Designing an antibody Fv against a PemK-like protein

Target, a PemK-like protein from Sutterellaceae (its residues carry no prefix): MTSDSTAKFEEPQLYDVWRMPFEYEDQPGVFKNRPVIVGGIDEESVEVFVLSIKVTSHPPRPNYFGEVPILDWKEAGLSKPSTARCSHIARLPKSFFEGQLKYGHLSQRDTSAIEKVLTELGYLL

Starting Fv (heavy chain H:, light chain L:, each numbered sequentially): VH: QVQLVESGGGVAQPGRSLRLSCAASGFTLGYRVMHWVRQAPGKGLEWVAGILPSSSITYYTDSVKGRFTISRDNSRSTLYLDINSLRAEDTAVYYCARQPSLINPSSFDLWGLGTLVTVSS VL: DIQVTQSPSSLSAFVGDRVTITCRASQGIGNYLNWYQQKPGRAPKLLISSGSNLQRGVPSRFTASGSGTHFTLTISSLQPEDFATYYCQQTYDPSNLAFGGGTKVDIK

Predicted starting complex, target first:
């Protein structure tokens, strides 16, 4: 990267963690950066899951399908414990990643946990 | 161009083993769920096995469990099927098939041309 | 295990005819059914996914309908290039992605 005088945007890879802007639901035109996991890639688009901050003061909620705690959040480049909401998928053009920040990549065990939940939700196999 | 090319088929005696390979080009194999499907001569399609992108989970049809192993080497863009303890009923053309991106139902949108395995009794 | 049964096993028709192929599942499978076309000596081709979603590049004369246990593939005006065998596939149980037995379509 540093040897390339015309440095190009880094293309997202499966199970990368990126920072992406999302519009506030109740404030049109106002964006908030959120960490996302790249869950799928095809020729034109990228499917992502939005991460949320782990609520450490409450017991696990038994009816939250599709939630996966990210155990190796530091390795993934996150600053706080986080939970992936795999049932909430956004499909973005690949070009939307131009100029965005990559935090890192999931560990093997967190990748396996994500794939297990995606299978249970019917998105894989 | 986007394609799948199978190899490693041939004639084998019962009880022997073969490794089938499927080379992917024009797309990133490691991003996709991949499958093997077989077709005995003059018969219909039979799904055999599937494998997730990280190889964390594999699935097999009941008739091949314990004998067949699906695997992948994403760095070499190659899918494998190890067929052990061959039986006459394993005689078929074996196809590799690609599942669409993450949020599509299990369907097979890209197929290879197949490789023939013949088990002579 | 979910069984899928196709009918008829074969048919012949003239160019321009409307052709209907049926797939029945042994239990309710919602809309989790795909349709494939296979020409002799070639790999299968996905025509329709999830009960009714026509794939890119598939002619609009192909349509599919049904849910639950009874599904149909219809070719509204049969063409010479439609000579093939057609397969349905259930995907409700992702651990056993079973295909139907196939329907061979011959053009008179």
């Amino acid at each position: 990267m540093t040897s390339d005088s015309t440095a190009k945007f880094e293309e997202p890879q499966l199970y990368d963690v990126w920072r992406m802007p999302f519009e506030y639901e109740d404030q049109p035109g106002v964006f908030k950066n959120r960490p996302v996991i790249v869950g799928g890639i095809d020729e034109e688009s990228v499917e992502v899951f939005v991460l949320s901050i782990k609520v450490t003061s409450h017991p696990p909620r038994p009816n939250y399908f599709g939630e996966v705690p990210i155990l190796d959040w530091k390795e993934a480049g996150l600053s706080k414990p986080s939970t992936a909401r795999c049932s909430h998928i956004a499909r973005l053009p690949k070009s939307f990643f131009e100029g965005q920040l990559k935090y890192g990549h999931l560990s093997q065990r967190d990748t396996s946990a994500i794939e297990k939940v995606l299978t249970e939700l019917g998105y894989l196999l | 161009q986007v394609q799948l090319v199978e190899s490693g088929g041939g004639v084998a005696q019962p009880g022997r083993s073969l490794r089938l390979s499927c080379a992917a080009s024009g797309f990133t194999l490691g991003y996709r769920v991949m499958h093997w499907v077989r077709q005995a001569p003059g018969k219909g399609l039979e799904w055999v096995a599937g494998i997730l992108p990280s190889s964390s989970i594999t699935y097999y049809t009941d008739s091949v469990k314990g004998r067949f192993t699906i695997s992948r080497d994403n760095s070499r863009s190659t899918l494998y099927l190890d067929i052990n303890s061959l039986r006459a009923e394993d005689t078929a053309v074996y196809y590799c098939a690609r599942q669409p991106s993450l949020i599509n139902p299990s369907s097979f949108d890209l197929w290879g041309l197949g490789t023939l395995v013949t088990v002579s009794s | 295990d979910i069984q899928v049964t196709q009918s008829p096993s074969s048919l012949s028709a003239f160019v321009g005819d409307r052709v209907t192929i049926t797939c029945r599942a042994s239990q309710g499978i919602g809309n989790y059914l795909n349709w494939y076309q296979q020409k002799p000596g070639r790999a299968p081709k996905l025509l329709i996914s999830s009960g009714s979603n026509l794939q890119r590049g598939v002619p609009s004369r192909f349509t599919a309908s049904g849910s639950g246990t009874h599904f149909t593939l219809t070719i509204s005006s049969l063409q010479p290039e439609d000579f093939a065998t057609y397969y349905c596939q259930q995907t409700y149980d992702p651990s056993n992605l079973a295909f139907g037995g196939g329907t061979k379509v011959d053009i008179k």

Nothing was measured in a lab: every structure is computed, and every effect is judged from the predicted interface.

1. Q: What does H:Y31K/S56R/I57Y do to the starting design, our first reference? A: Predicted affinity falls sharply. In the reference, H:Tyr31 of CDR-H1 rests against Gln13, Leu14 and Ile41. In CDR-H2, H:Ser56 hydrogen-bonds to Glu115 and H:Ile57 touches Lys116. The mutant cannot be placed reliably on the target, and no single change can be blamed.

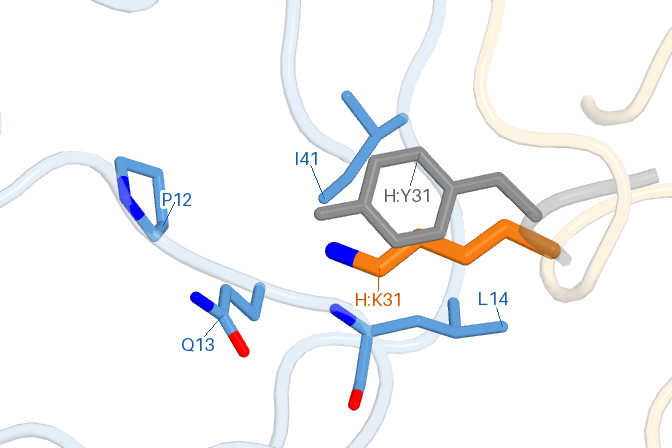
H:Y31K laid onto the reference pose near Gln13, Leu14 and Ile41, with the old side chain gray, the new one orange and target residues blue. Here and below, any dashes link polar atoms that lie close in one sampled model; the text goes by what most predictions agree on, which may be fewer bonds.

2. Q: How does H:L102K fare in CDR-H3? A: It is expected to be a much weaker binder. H:Leu102 lies over Gly39 and Gly40, among Glu47, Phe49, Tyr123 and Leu124. The lysine's placement is uncertain, but burying a charge in this mostly nonpolar patch is probably costly.

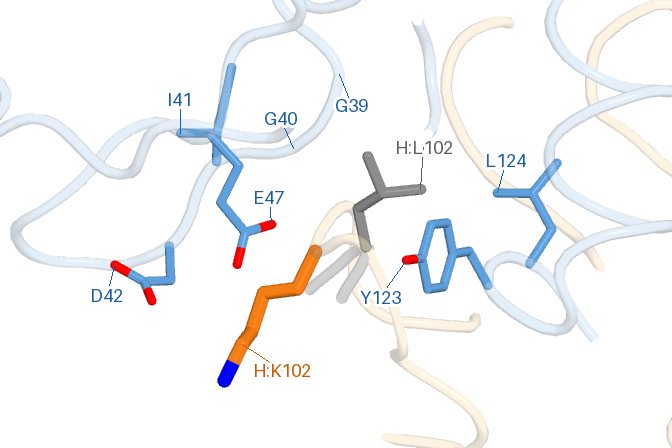
H:L102K with target Gly39, Gly40, Glu47, Tyr123 and Leu124.

3. Q: What about H:L52I/S101Y/L102I? A: The combination is predicted to impair binding severely. It alters H:Leu52, which meets Glu115, Leu124 and Leu125 from CDR-H2, replaces H:Ser101, which hydrogen-bonds to Glu47, and reshapes H:102. With no dependable model of the complex, the cause stays open.

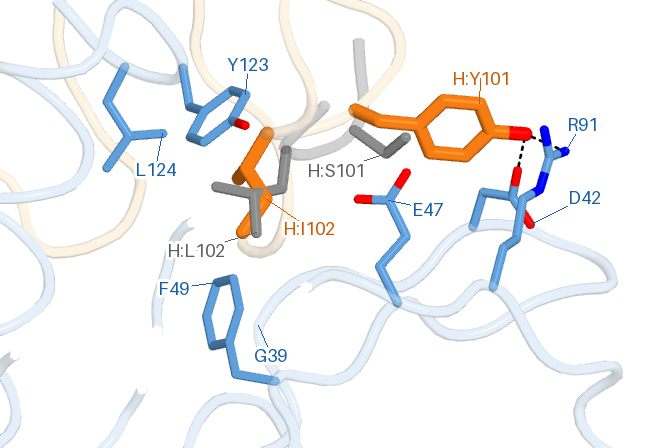
H:S101Y/L102I near target Glu47, Phe49 and Tyr123.

4. Q: What happens with H:V33T/L102K? A: Predicted affinity falls. H:Val33 of CDR-H1 sits against Leu124 and Leu125 in the reference, and the new contacts are uncertain. The loss is smaller than with H:L102K alone, suggesting that threonine offsets part of the lysine's cost.

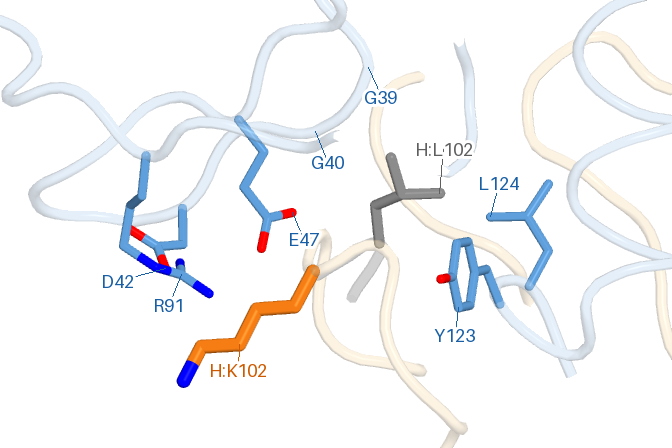
H:L102K beside target Asp42, Glu47, Arg91 and Tyr123.

5. Q: What is the effect of H:Y31R/R98I? A: A far weaker binder is expected. The changes remove the aromatic ring beside Leu14 and Ile41, along with the salt bridge from H:Arg98 in CDR-H3 to Glu43. Either could matter, and the mutant's pose is too uncertain to tell.

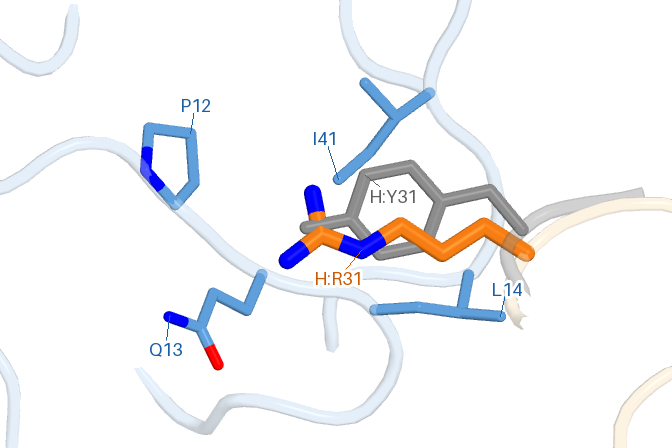
H:Y31R laid onto the reference pose beside target Gln13, Leu14 and Ile41.

6. Q: Does H:Y59H in CDR-H2 make a difference? A: It is predicted to impair binding. H:Tyr59 leans on Thr119 and the terminal Leu125. The smaller, more polar histidine may cover them less well, though there is no trustworthy pose to confirm this.

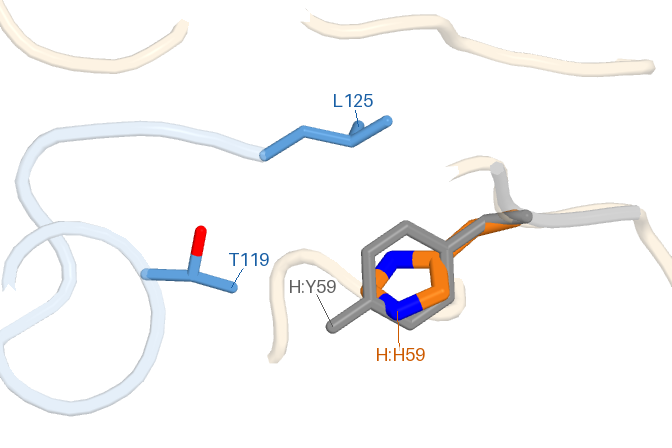
H:Y59H with target Thr119 and Leu125.

7. Q: What follows from H:S56G in the same loop? A: Predicted affinity rises, and this mutant becomes the reference. Serine touched Ser112 and hydrogen-bonded to Glu115, whereas glycine makes no lasting contact. A bond from H:Ser54 to Glu115 also goes, but H:Pro53 now meets Glu115, and H:Arg32 reaches Asp42 and the Ile41 backbone. Glycine's flexibility may let the loop settle better against the target helix.

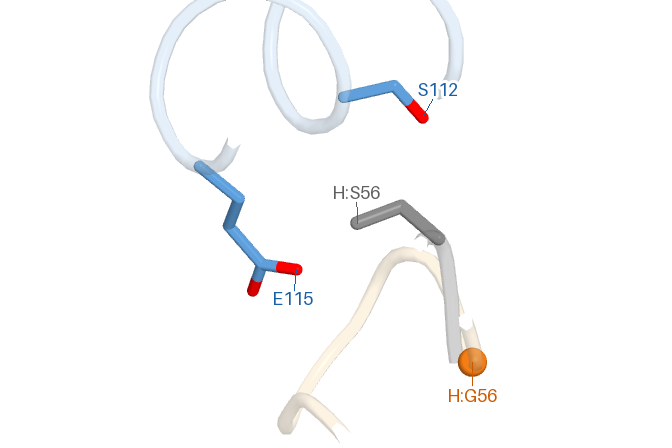
H:S56G with target Ser112 and Glu115.

8. Q: How does H:V33T/I103L compare? A: It is expected to be a stronger binder, and both changes are kept. H:Thr33, similar in size to valine, still touches Leu124 and adds a hydrogen bond to its backbone, as H:Gln99 now does too. In CDR-H3, H:Leu103 retains the contacts with Glu47 and Arg91 and also reaches Ile89. Either the polar bonding or the extra nonpolar contact could account for the gain.

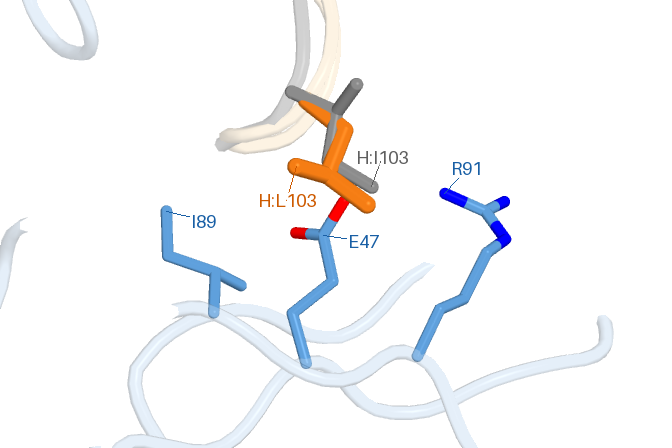
H:I103L among target Glu47, Ile89 and Arg91.

9. Q: What comes of H:Y31V/L:P94M? A: Predicted affinity drops steeply. H:Val31 still touches Leu14 and Ile41, and L:Met94 in CDR-L3 still touches Thr119 and Leu125, so the contacts do not explain it. Tyrosine's broad ring or proline's rigidity may be what is missing.

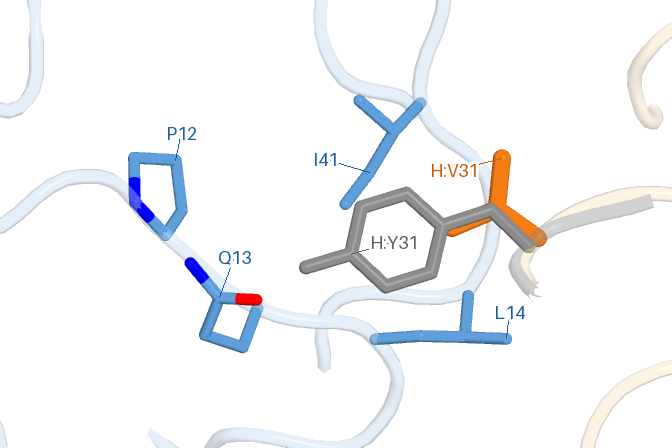
H:Y31V near target Leu14 and Ile41.

10. Q: And H:F27V/Y59Q? A: This pair is predicted to impair binding. H:Phe27 in CDR-H1 only grazed Glu43, and valine has no stable partner, while H:Gln59 stays against Leu125. The Fv shifts, losing the salt bridge from H:Arg32 to Glu43 and the bond from H:Thr33 to Leu124, although H:Ser54 gains one to Thr111. One or both rings may help position the loops.

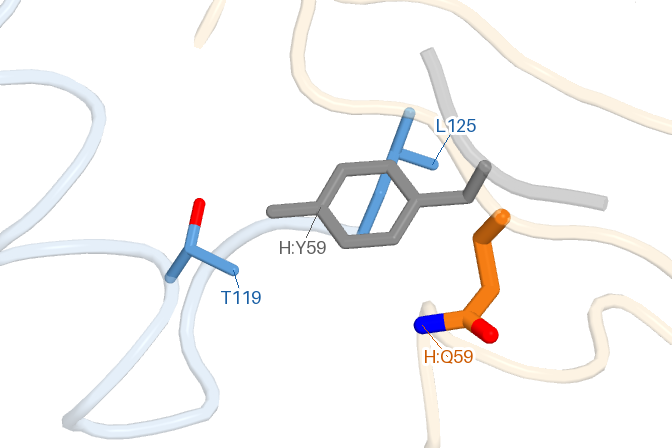
H:Y59Q beside target Thr119 and Leu125.

11. Q: What does H:L102K do in the current reference? A: Predicted affinity again falls a long way. Lysine leaves the nonpolar patch that leucine filled, lying against Asp42 and pairing its backbone with that of Ile41. The Fv moves, separating H:Tyr31 from Ile41 and breaking the bond from H:Thr33 to Leu124. This supports the idea that the patch disfavors a charge.

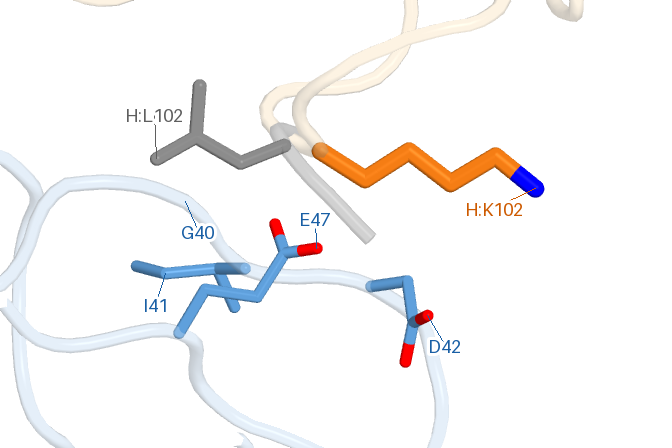
H:L102K near target Gly40, Ile41, Asp42 and Glu47, with the old binder laid onto the new pose.

12. Q: How does CDR-H2 respond to H:S54G/S55R? A: Binding is predicted to be greatly impaired. Both serines hydrogen-bond to Glu115 through their backbones, and H:Ser55 adds a side-chain bond. The mutant's arrangement is unresolved. Arginine may be too bulky here despite its complementary charge, or another glycine may loosen the loop too much.

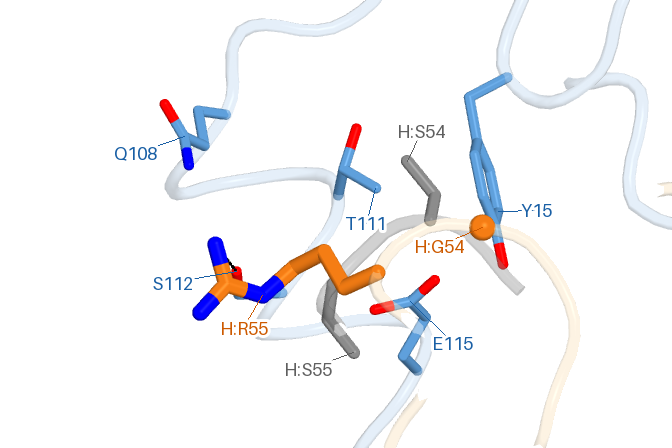
H:S54G/S55R near target Tyr15, Ser112 and Glu115.

13. Q: What does H:Y31R do on its own? A: It gives what is expected to be a much weaker binder. Arginine keeps the contact with Ile41, loses Leu14 and comes close to the positive Lys94. Both H:Arg32 and H:Arg98 lose their salt bridges to Glu43. Poorer nonpolar coverage, compounded by charge repulsion, is a likely reason.

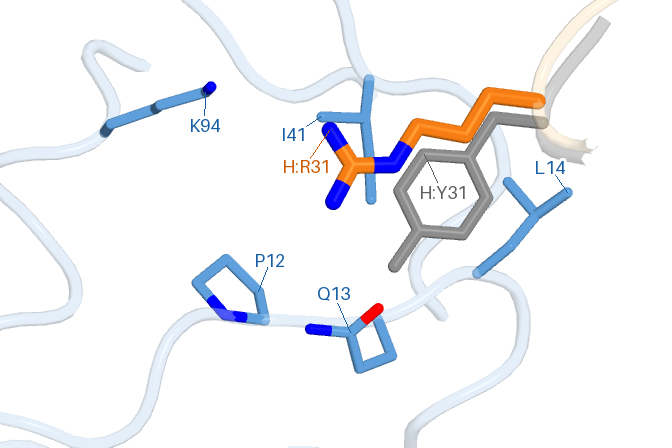
H:Y31R with target Leu14, Ile41 and Lys94.

14. Q: What results from H:L103P in CDR-H3? A: It is predicted to improve binding and joins the reference. Leucine contacted Glu47, Ile89 and Arg91, whereas proline nestles against Phe49, Ile89 and Tyr123. The backbone bond to Glu47 and both salt bridges to Glu43 disappear, while H:Thr28 now hydrogen-bonds to Glu43. Proline probably suits these aromatic neighbors and may also stiffen the loop.

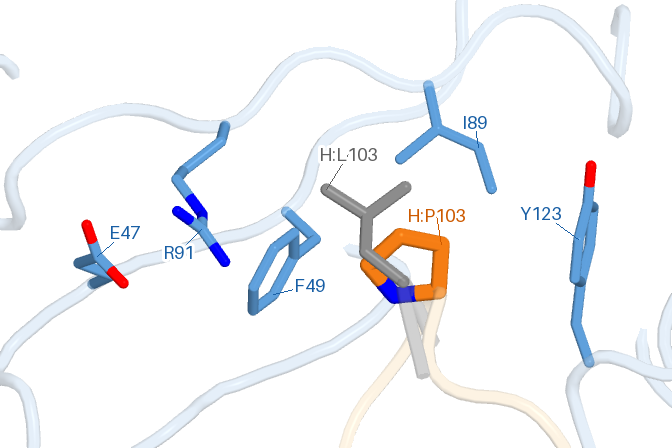
H:L103P among target Glu47, Phe49, Ile89, Arg91 and Tyr123.

15. Q: How does H:L52Q/S54A/L102Y fare? A: Predicted affinity falls. H:Gln52 trades contact with Leu124 and Leu125 for a hydrogen bond to Thr119, and H:Ala54 lacks the backbone bond to Gln108. H:Tyr102 reaches further, to Leu51, Ile53 and the Cys86 backbone, but H:Arg32 loses a salt bridge to Asp42. The new contacts apparently do not repay the losses, though no one change is isolated.

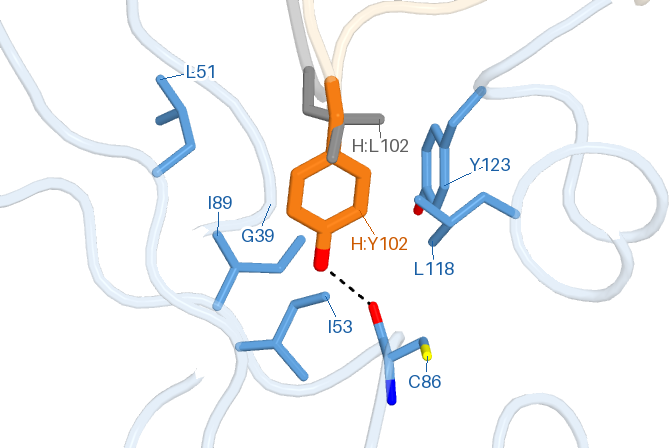
H:L102Y with target Leu51, Ile53, Cys86, Ile89 and Tyr123.

16. Q: What happens with H:Q99N/H:L102I/L:Y32R? A: A stronger binder is expected, and all three changes are kept. H:Asn99 preserves the bond to the Leu124 backbone, and H:Ile102 stays on Gly39, Gly40 and Tyr123 while leaving Leu118. In CDR-L1, L:Tyr32 only brushed Leu121, but L:Arg32 hydrogen-bonds to the backbones of Glu120 and Leu121. Arginine suits the exposed carbonyls at a helix end, so it plausibly contributes, but the credit cannot be divided.

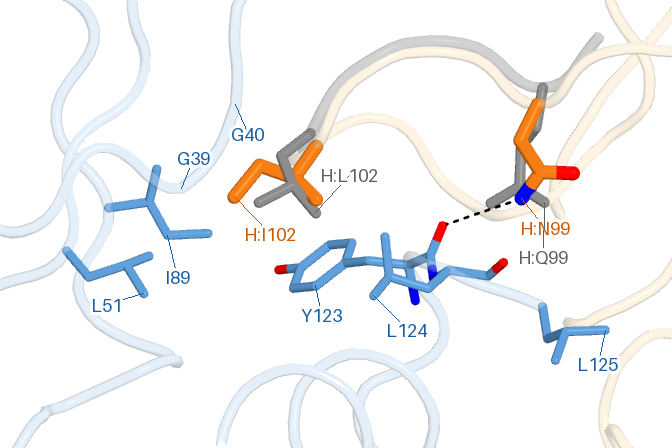
H:Q99N/L102I near target Gly39, Gly40, Tyr123 and Leu124.

Mutant 16 is the best design overall. It carries H:V33T/S56G/Q99N/L102I/I103P and L:Y32R, and its predicted affinity is far above that of the start.

Final sequence: VH: QVQLVESGGGVAQPGRSLRLSCAASGFTLGYRTMHWVRQAPGKGLEWVAGILPSSGITYYTDSVKGRFTISRDNSRSTLYLDINSLRAEDTAVYYCARNPSIPNPSSFDLWGLGTLVTVSS VL: DIQVTQSPSSLSAFVGDRVTITCRASQGIGNRLNWYQQKPGRAPKLLISSGSNLQRGVPSRFTASGSGTHFTLTISSLQPEDFATYYCQQTYDPSNLAFGGGTKVDIK

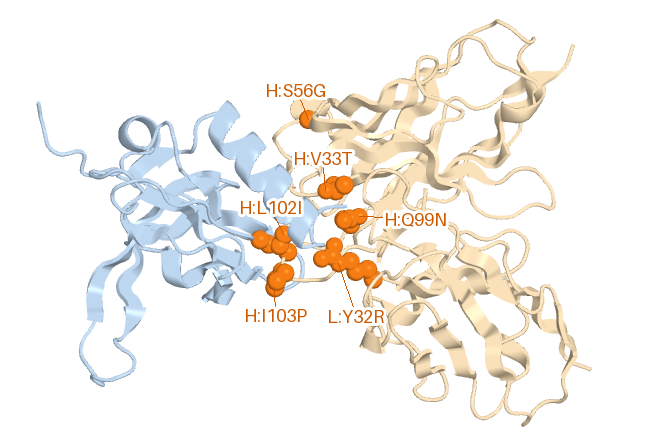
The whole final complex, with the target pale blue, the binder pale orange and side chains that differ from the start as orange spheres.

The predictions favor a binder that covers the target's nonpolar patches and hydrogen-bonds to the backbone around them. In CDR-H3, that means leucine or isoleucine at H:102 over Gly39, Gly40 and Tyr123, and proline at H:103 against Phe49 and Ile89. Tyrosine is preferred at H:31, beside Leu14 and Ile41. At the target's C-terminal end, H:Leu52, H:Tyr59 and L:Pro94 supply nonpolar contact, while H:Thr33, H:Asn99 and L:Arg32 bond to the backbone, although most of these positions were changed only in combination. Near Glu115, the favored loop has small residues: serines at H:54 and H:55 and glycine at H:56.

The predictions argue against lysine at H:102, arginine at H:31 and histidine at H:59, and less directly against a bulky residue at H:55. Hydrogen bonds and salt bridges alone are a poor guide here, since two of the predicted gains came while giving some of them up.